# Fitting an antibody Fv to the putative HNH nuclease YajD

This site on YajD, a putative HNH nuclease from Bacillota, mixes charged side chains with aromatic and aliphatic ones across helices and loops. A binder has to cover the oily surfaces while compensating any polar group that it pulls away from water.

Target sequence: MFNFYKTSVWKSRREKILRRDKYCCRECKRYGKNREATTVHHVNPLEDYPQWRLESWNLISLCGKCHEKMHDRITDKLTALGLQWVERVERMKKIG

Starting Fv: VH: QVQLVQSGAEVKKPGASVKVSCKAFGYTFTDNRMHWVRQAPGQGLEWVGWIKPNSGKTNYAQKFQGRVTMTRDTSISTAYMELSRLRSDDTAVYYCARPTASPGGQDIWGQGTMVTVSS VL: DIQMTQSPSSVSASVGDRVTIACRASESVYFLLNWYQQRPGKAPQLLIYAARNLASGVPSRFSGSGSGTDFTLTINSLQPEDFATYYCQQNIQRLWTFGGGTKLEIK

Predicted complex (target, then binder):
């Protein structure tokens, strides 16, 4: 089974994104809080948009708590918070 | 070569059930959701639902909830869609489809299975 | 549920023409909209994903635009093989909704 998250290209991109975000959770920063990020999240999910798997605009650093708020684990759907990030990154990527 | 091969045409009477199969070739079957879409003669495309082959989890369009069952057999890389309590307006071509799984790839559709429901 | 409204339902055009097909969502689908081509007797084929990106192998005469609720497929310099029915499809939350289709007839 191929696991993208174990590839060297992902590990390198993950580290670049953590550095970009100063190792801080971007969602917590929106509330004026500085919390250490523990993961790099695909805003548009990897399964649905493998074309964007390494696109920095589609990647944000999150703490564990905020990462859990992006998905409903039972339904595997994005929450309202997750969808707000989809809209937010869409405006940043300059595709129209 | 990546492809989806579906079972052959079926003719059924109202009230019966039909089970359509979709066998995957050329990719890891358990990595992607499999969708089912139908198309009545002369009509547009209608989503039926999806199955995650690795877990067996499903999500059905509301119209089909309670009548459709999607299953899979991972040992033979095959997905199934069963529709029960058939009516004449279930007459359609039923497609399985895998969304694109890699950068620059195409999604993959089966060739379609005609299901005819007539008295 | 998100409804997709596609217009026109049919269009007749000549080889070399520019054709534009519209698709409207009942609520925002962001960029998460695909366009499919279906030739008679064949399964649908993906043309455009995420509103504006050409699928592999699709000629550059096809283009997509739009975001949110209003989307457009454009075919520049129509060719005989473009005779087909075109569907928009939203896929937010992996729930698929197709538009009603646009039948393109070549004169």
């Amino acid at each position: 089974m191929f696991n993208f998250y174990k590839t060297s290209v992902w590990k390198s991109r993950r580290e670049k994104i953590l550095r970009r975000d100063k190792y801080c959770c971007r969602e917590c920063k929106r509330y004026g809080k500085n919390r250490e990020a523990t993961t790099v999240h695909h805003v548009n999910p990897l399964e649905d948009y493998p074309q964007w798997r390494l696109e920095s605009w589609n990647l944000i650093s999150l703490c564990g708590k905020c990462h859990e708020k992006m998905h409903d684990r039972i339904t595997d759907k994005l929450t309202a918070l997750g969808l707000q990030w989809v809209e937010r990154v869409e405006r940043m990527k300059k595709i129209g | 070569q990546v492809q989806l091969v579906q079972s052959g045409a079926e003719v059924k009477k109202p009230g019966a059930s039909v089970k359509v199969s979709c066998k995957a070739f050329g990719y890891t079957f358990t990595d992607n959701r499999m969708h089912w879409v139908r198309q009545a003669p002369g009509q547009g495309l209608e989503w039926v639902g999806w199955i995650k082959p690795n877990s067996g989890k499903t999500n059905y369009a509301q119209k089909f909830q309670g009548r459709v069952t999607m299953t899979r057999d991972t040992s033979i890389s095959t997905a199934y869609m069963e529709l029960s309590r058939l009516r004449s307006d279930d007459t359609a071509v039923y497609y399985c489809a895998r969304p694109t799984a890699s950068p620059g790839g195409q999604d993959i559709w089966g060739q379609g299975t005609m299901v005819t429901v007539s008295s | 549920d998100i409804q997709m409204t596609q217009s026109p339902s049919s269009v007749s055009a000549s080889v070399g023409d520019r054709v534009t097909i519209a698709c409207r969502a009942s609520e925002s689908v962001y960029f998460l909209l695909n366009w499919y081509q279906q030739r008679p007797g064949k399964a649908p084929q993906l043309l455009i994903y995420a509103a504006r990106n050409l699928a592999s192998g699709v000629p550059s005469r096809f283009s997509g635009s739009g975001s949110g609720t209003d989307f457009t497929l454009t075919i520049n310099s129509l060719q005989p093989e473009d005779f087909a029915t075109y569907y928009c499809q939203q896929n937010i939350q992996r729930l698929w909704t197709f538009g009603g289709g646009t039948k393109l007839e070549i004169k």

All structures and binding effects described here are inferred by computation, and none has been measured. Binder residues carry H: for the heavy chain or L: for the light chain, and target residues have no prefix. Numbering is sequential along each chain. Each mutant is compared with the baseline, the best design so far, which is initially the starting Fv.

## CDR-H3 and CDR-L3 against the target's loops

H:Ala101, in CDR-H3, only grazes Pro50. How does H:p.Ala101Val fare?

Prediction: The mutant ranks lower. It has no reliably modelled pose, and the faint original contact does not explain the result.

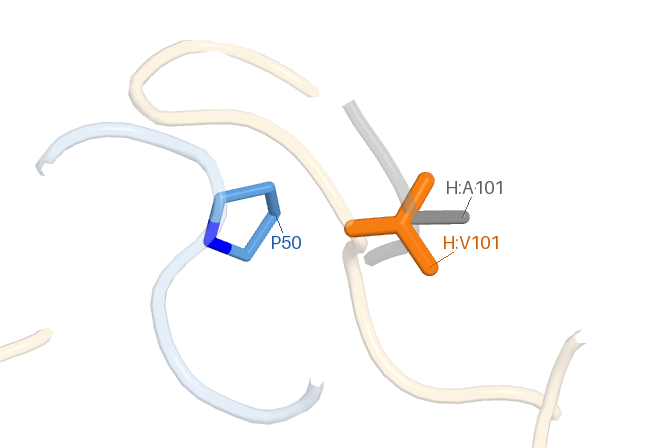
H:p.Ala101Val near Pro50, overlaid on the earlier design's pose, with the old side chain gray, the new one orange and the target residue blue. These views use one predicted model apiece and draw its polar contacts as dashes; the text goes by what most predictions agree on, which may be fewer bonds.

L:Arg94, in CDR-L3, lies against Asp48, forms salt bridges with Asp48 and Asp76, and hydrogen-bonds to the Asp76 backbone. What does L:p.Arg94Tyr do?

Prediction: It is predicted to be severely damaging. The new contacts are uncertain, but a bulky neutral ring probably gives up the charge pairing and offers nothing in return.

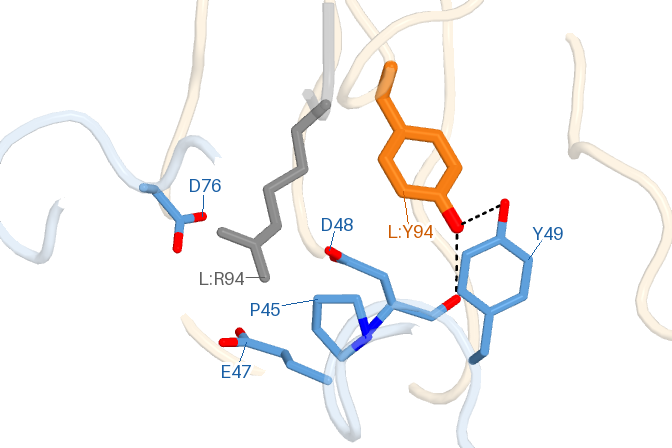
L:p.Arg94Tyr with Pro45, Glu47, Asp48, Tyr49 and Asp76.

H:Ser102, in CDR-H3, makes marginal contact with Pro50. What follows from H:p.Ser102Trp?

Prediction: The predicted effect is negative. The indole cannot be placed with confidence and may be too large for this part of the loop.

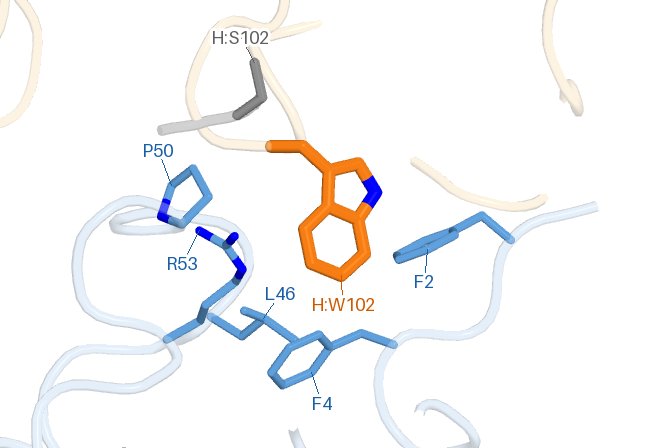
H:p.Ser102Trp with Phe2, Phe4, Leu46, Pro50 and Arg53.

What if L:p.Arg94Ala trims the arginine that pairs with Asp48 and Asp76 to a methyl group?

Prediction: This mutant ranks lower, though the drop is smaller than with tyrosine. No dependable pose emerges. Alanine presumably forfeits the same salt bridges without the added burden of a ring.

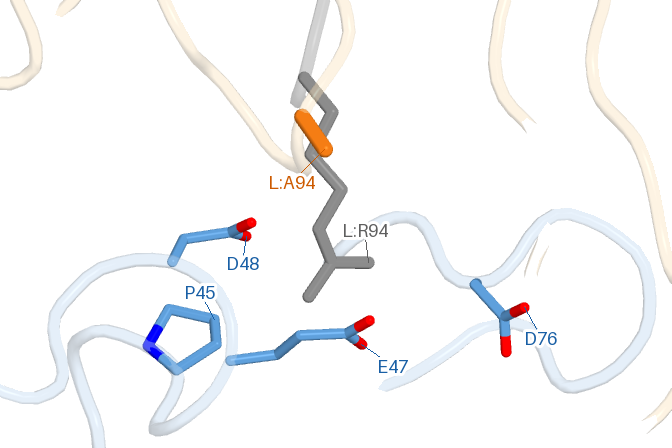
L:p.Arg94Ala with Pro45, Glu47, Asp48 and Asp76.

L:Gln93, in CDR-L3, rests against Lys77 and Leu78 and hydrogen-bonds to the Leu78 backbone. How does L:p.Gln93Tyr compare?

Prediction: It is predicted to destabilize the complex greatly. Its placement is unresolved, but a rigid phenol is unlikely to reproduce the hydrogen-bond geometry of a flexible amide.

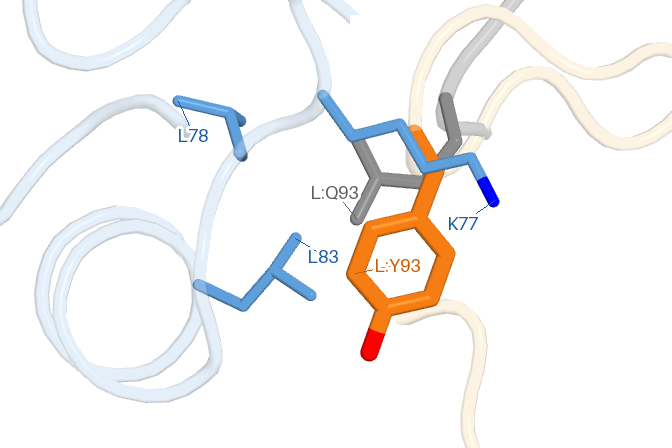
L:p.Gln93Tyr beside Lys77, Leu78 and Leu83.

L:Asn91, also in CDR-L3, hydrogen-bonds to Tyr49. What is the effect of L:p.Asn91Asp?

Prediction: The mutant ranks far lower and lacks a reliable pose. Aspartate has nearly the same shape, so the likely cost is the lost amide donor or a negative charge near the target's acidic residues.

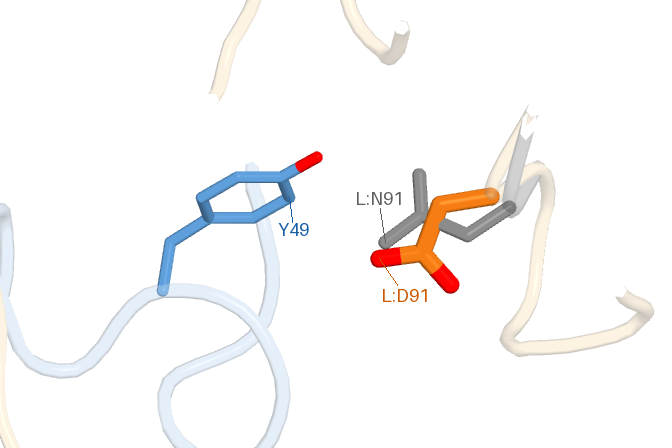
L:p.Asn91Asp beside Tyr49, overlaid on the earlier design's pose.

## The light chain along the C-terminal helix

L:Phe31, in CDR-L1, lies against Glu90 and Ile95. What happens with L:p.Phe31Arg?

Prediction: The mutation is predicted to be damaging. Arginine could in principle pair with Glu90, but no trustworthy pose supports that. The ring's broad nonpolar face probably suits this surface better.

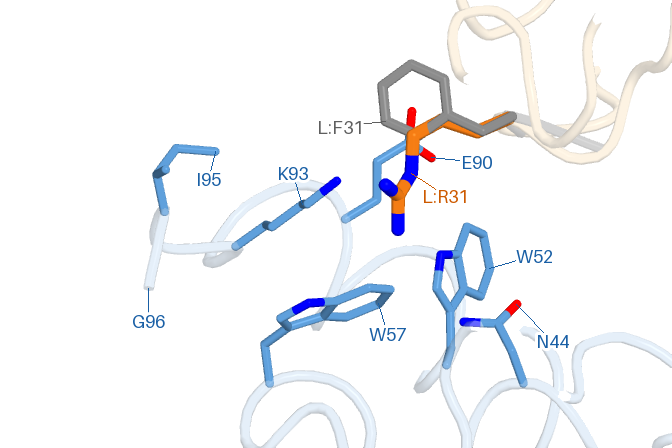
L:p.Phe31Arg among target residues including Trp52, Trp57, Glu90, Lys93 and Ile95.

L:Ile92, in CDR-L3, sits against Leu83. Where does L:p.Ile92Leu rank?

Prediction: It ranks higher and becomes the baseline. Leucine only brushes Leu83, so tighter packing does not explain the gain. Moving the side-chain branch away from the backbone may ease the loop's conformation.

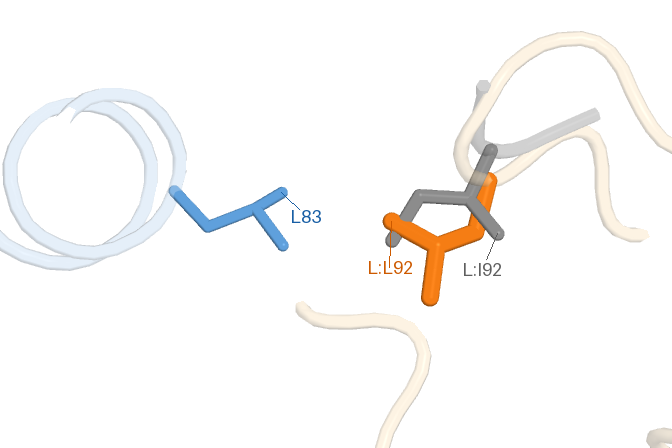
L:p.Ile92Leu next to Leu83.

## CDR-H2 and CDR-L3 around the acidic patch

H:Lys52, in CDR-H2, forms a salt bridge with Asp76. What does H:p.Lys52Asn do to the baseline?

Prediction: The predicted effect is strongly negative, and the pose is uncertain. Asparagine is shorter and neutral, so it probably lacks both the reach and the charge to engage the acidic patch.

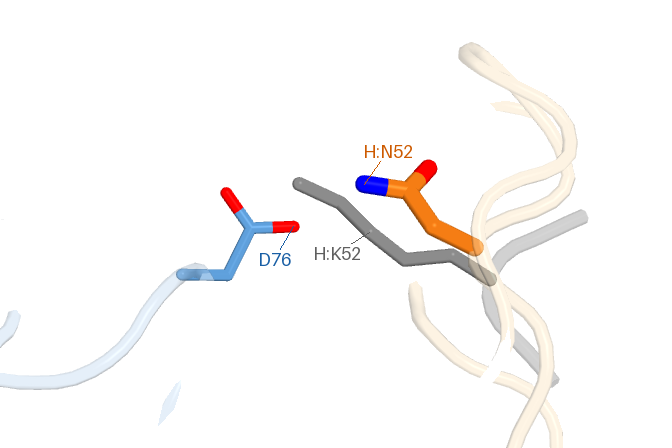
H:p.Lys52Asn near Asp76.

H:Asn59, also in CDR-H2, just reaches Lys77. How does H:p.Asn59Phe fare?

Prediction: It ranks lower, with no well-defined pose. The slight original contact gives little clue to the cause.

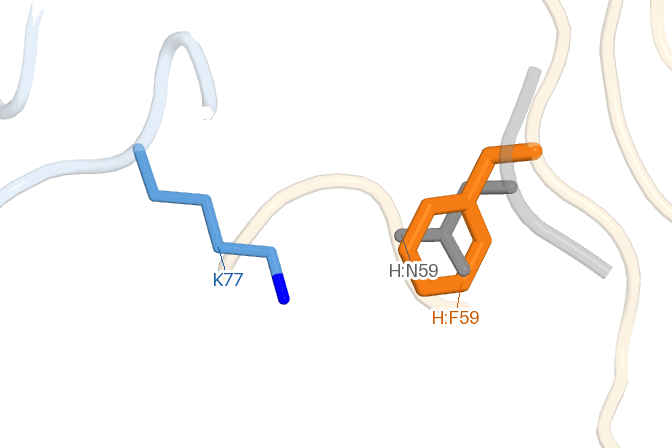
H:p.Asn59Phe near Lys77.

In the current baseline, L:Arg94 pairs with Glu47, Asp48 and Asp76, still lying against Asp48 and bonding to the Asp76 backbone. What comes of L:p.Arg94Gly?

Prediction: The mutation is predicted to be advantageous and joins L:Leu92 in the baseline. Glycine only skims Asp48 and Tyr49, but the pose shifts. H:Arg33, in CDR-H1, leaves Glu47 and Asp76 to pack and form a salt bridge with Asp48, while H:Lys52 switches from Asp76 to Glu47.

Tyrosine and alanine also remove the charge yet rank lower, so glycine's backbone freedom may be what permits the rearrangement. Those mutants carry L:Ile92, however, so the comparison is imperfect.

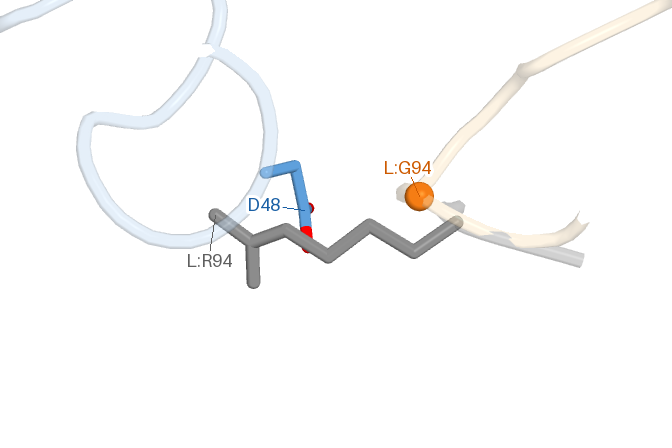
L:p.Arg94Gly near Asp48, with the earlier binder overlaid on the mutant's pose.

## CDR-L3 and CDR-L1 around Tyr49 and Trp52

L:Gln93 now hydrogen-bonds through its backbone to Tyr49, while touching Lys77 and bonding to the Leu78 backbone. How does L:p.Gln93Tyr behave in this setting?

Prediction: Again it ranks far lower and cannot be placed reliably. The ring appears to be a poor substitute for the amide in either pose.

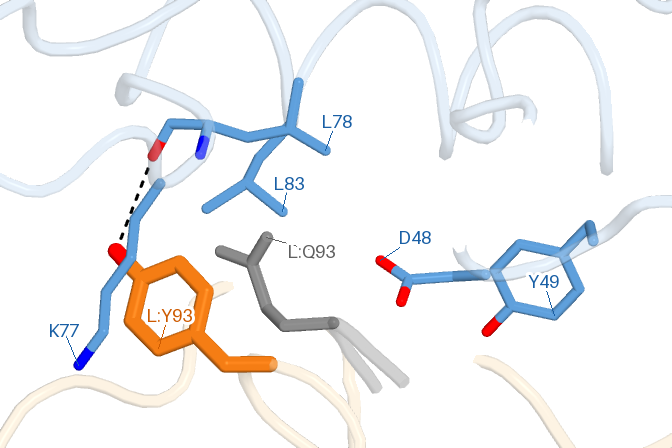
L:p.Gln93Tyr with Asp48, Tyr49, Lys77, Leu78 and Leu83.

L:Phe31 now nestles against Trp52, Val86 and Glu90. What does L:p.Phe31Met change?

Prediction: It is predicted to destabilize the complex. Methionine keeps the packing against Glu90 but loses that against Trp52 and Val86. Together with the arginine mutant, this suggests that the site prefers a flat aromatic ring to a flexible chain, even a nonpolar one.

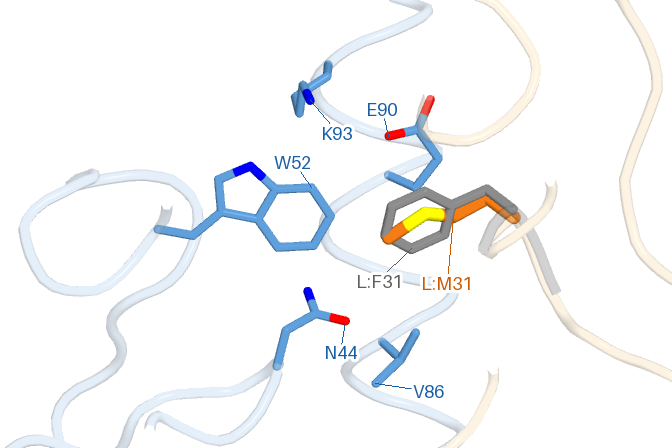
L:p.Phe31Met with Asn44, Trp52, Val86, Glu90 and Lys93.

L:Leu92 lightly contacts Tyr49 and Leu83. What is expected of L:p.Leu92Tyr?

Prediction: A large negative effect is predicted. Tyrosine does pack against Leu83, but H:Arg33 loses its packing against Asp48. The larger ring may disturb how the Fv is seated, trading a local contact for a poorer fit elsewhere.

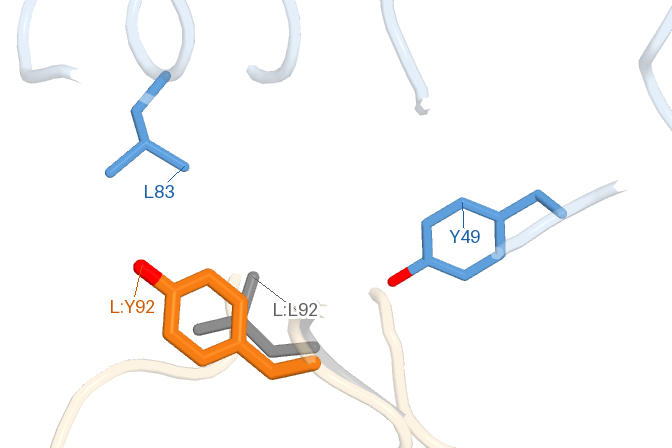
L:p.Leu92Tyr beside Tyr49 and Leu83.

L:p.Gln93Gly removes the side chain that touches Lys77 and bonds to the Leu78 backbone. Where does this mutant rank?

Prediction: It ranks far lower, with no dependable pose. Since glycine and tyrosine are both costly here, excess bulk cannot be the whole explanation. Glutamine's particular reach and hydrogen bonding probably matter.

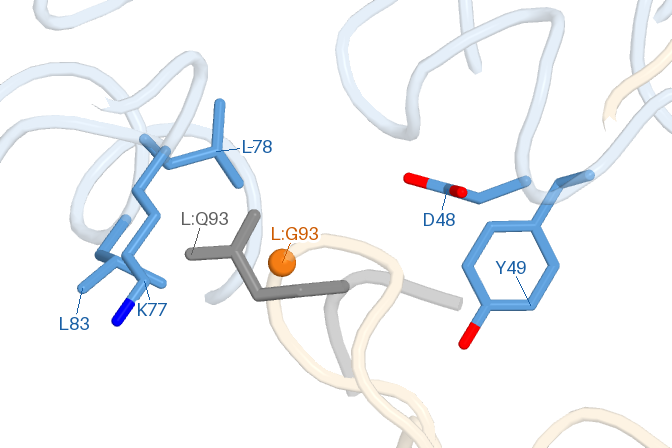
L:p.Gln93Gly with Asp48, Tyr49, Lys77, Leu78 and Leu83.

## CDR-H3 beside Arg53

In this baseline, the backbone of H:Ala101 hydrogen-bonds to Arg53. What does H:p.Ala101Val do here?

Prediction: It is predicted to stabilize the complex and is kept. Valine preserves the bond to Arg53, while H:Asp31 gains packing against Phe2 and L:Phe31 against Val89. Its branched side chain may restrict the loop in a way that suits the shifted pose. The same mutation ranks lower in the starting Fv, so its value depends on the surrounding design.

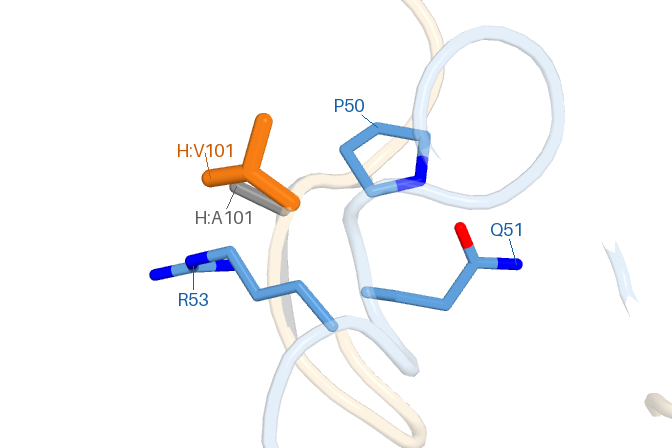
H:p.Ala101Val with Pro50, Gln51 and Arg53.

## The whole interface

The best design of the series carries H:p.Ala101Val/L:p.Ile92Leu/L:p.Arg94Gly. It ranks far higher than the starting Fv, and its interface is modelled with confidence.

Final Fv: VH: QVQLVQSGAEVKKPGASVKVSCKAFGYTFTDNRMHWVRQAPGQGLEWVGWIKPNSGKTNYAQKFQGRVTMTRDTSISTAYMELSRLRSDDTAVYYCARPTVSPGGQDIWGQGTMVTVSS VL: DIQMTQSPSSVSASVGDRVTIACRASESVYFLLNWYQQRPGKAPQLLIYAARNLASGVPSRFSGSGSGTDFTLTINSLQPEDFATYYCQQNLQGLWTFGGGTKLEIK

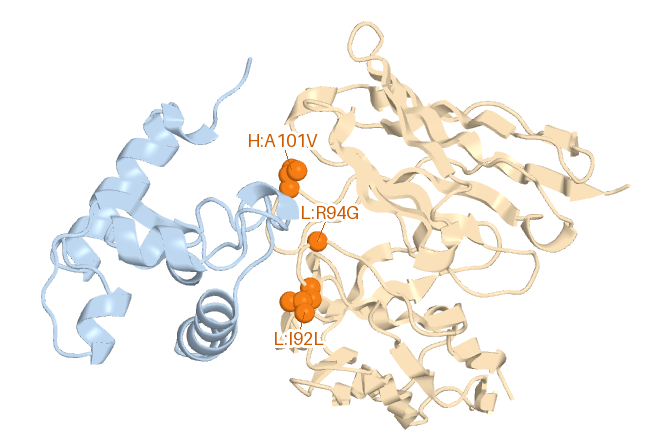
The final complex, with the target pale blue, the binder pale orange and the side chains that differ from the start as orange spheres.

At the acidic patch, the predictions favor long, positively charged side chains from the heavy chain. H:Arg33 pairs with Asp48, H:Lys52 with Glu47 and H:Lys57 with Asp76. Of these, only H:Lys52 is probed by mutation, and in the earlier pose.

On the nonpolar surface, they favor an aromatic ring at L:Phe31, which meets Trp52, Trp57, Val86, Val89 and Glu90. In the model, L:Tyr30 covers Leu83, Val86 and Glu87, and L:Leu32 lies against Tyr49 and Trp52.

In CDR-L3, the preference is for neutral amides at L:Asn91, beside Tyr49, and at L:Gln93, which reaches the Leu78 backbone. Medium-sized, aliphatic L:Leu92 and flexible L:Gly94 complete that stretch, and with both present, H:Val101 is favored in CDR-H3.

The predictions argue against tyrosine at light-chain positions 92 to 94, an acid in place of L:Asn91, removal of the L:Gln93 side chain, and flexible replacements for L:Phe31. In the heavy chain, they disfavor a short neutral residue in place of H:Lys52 and large rings in place of H:Asn59 or H:Ser102.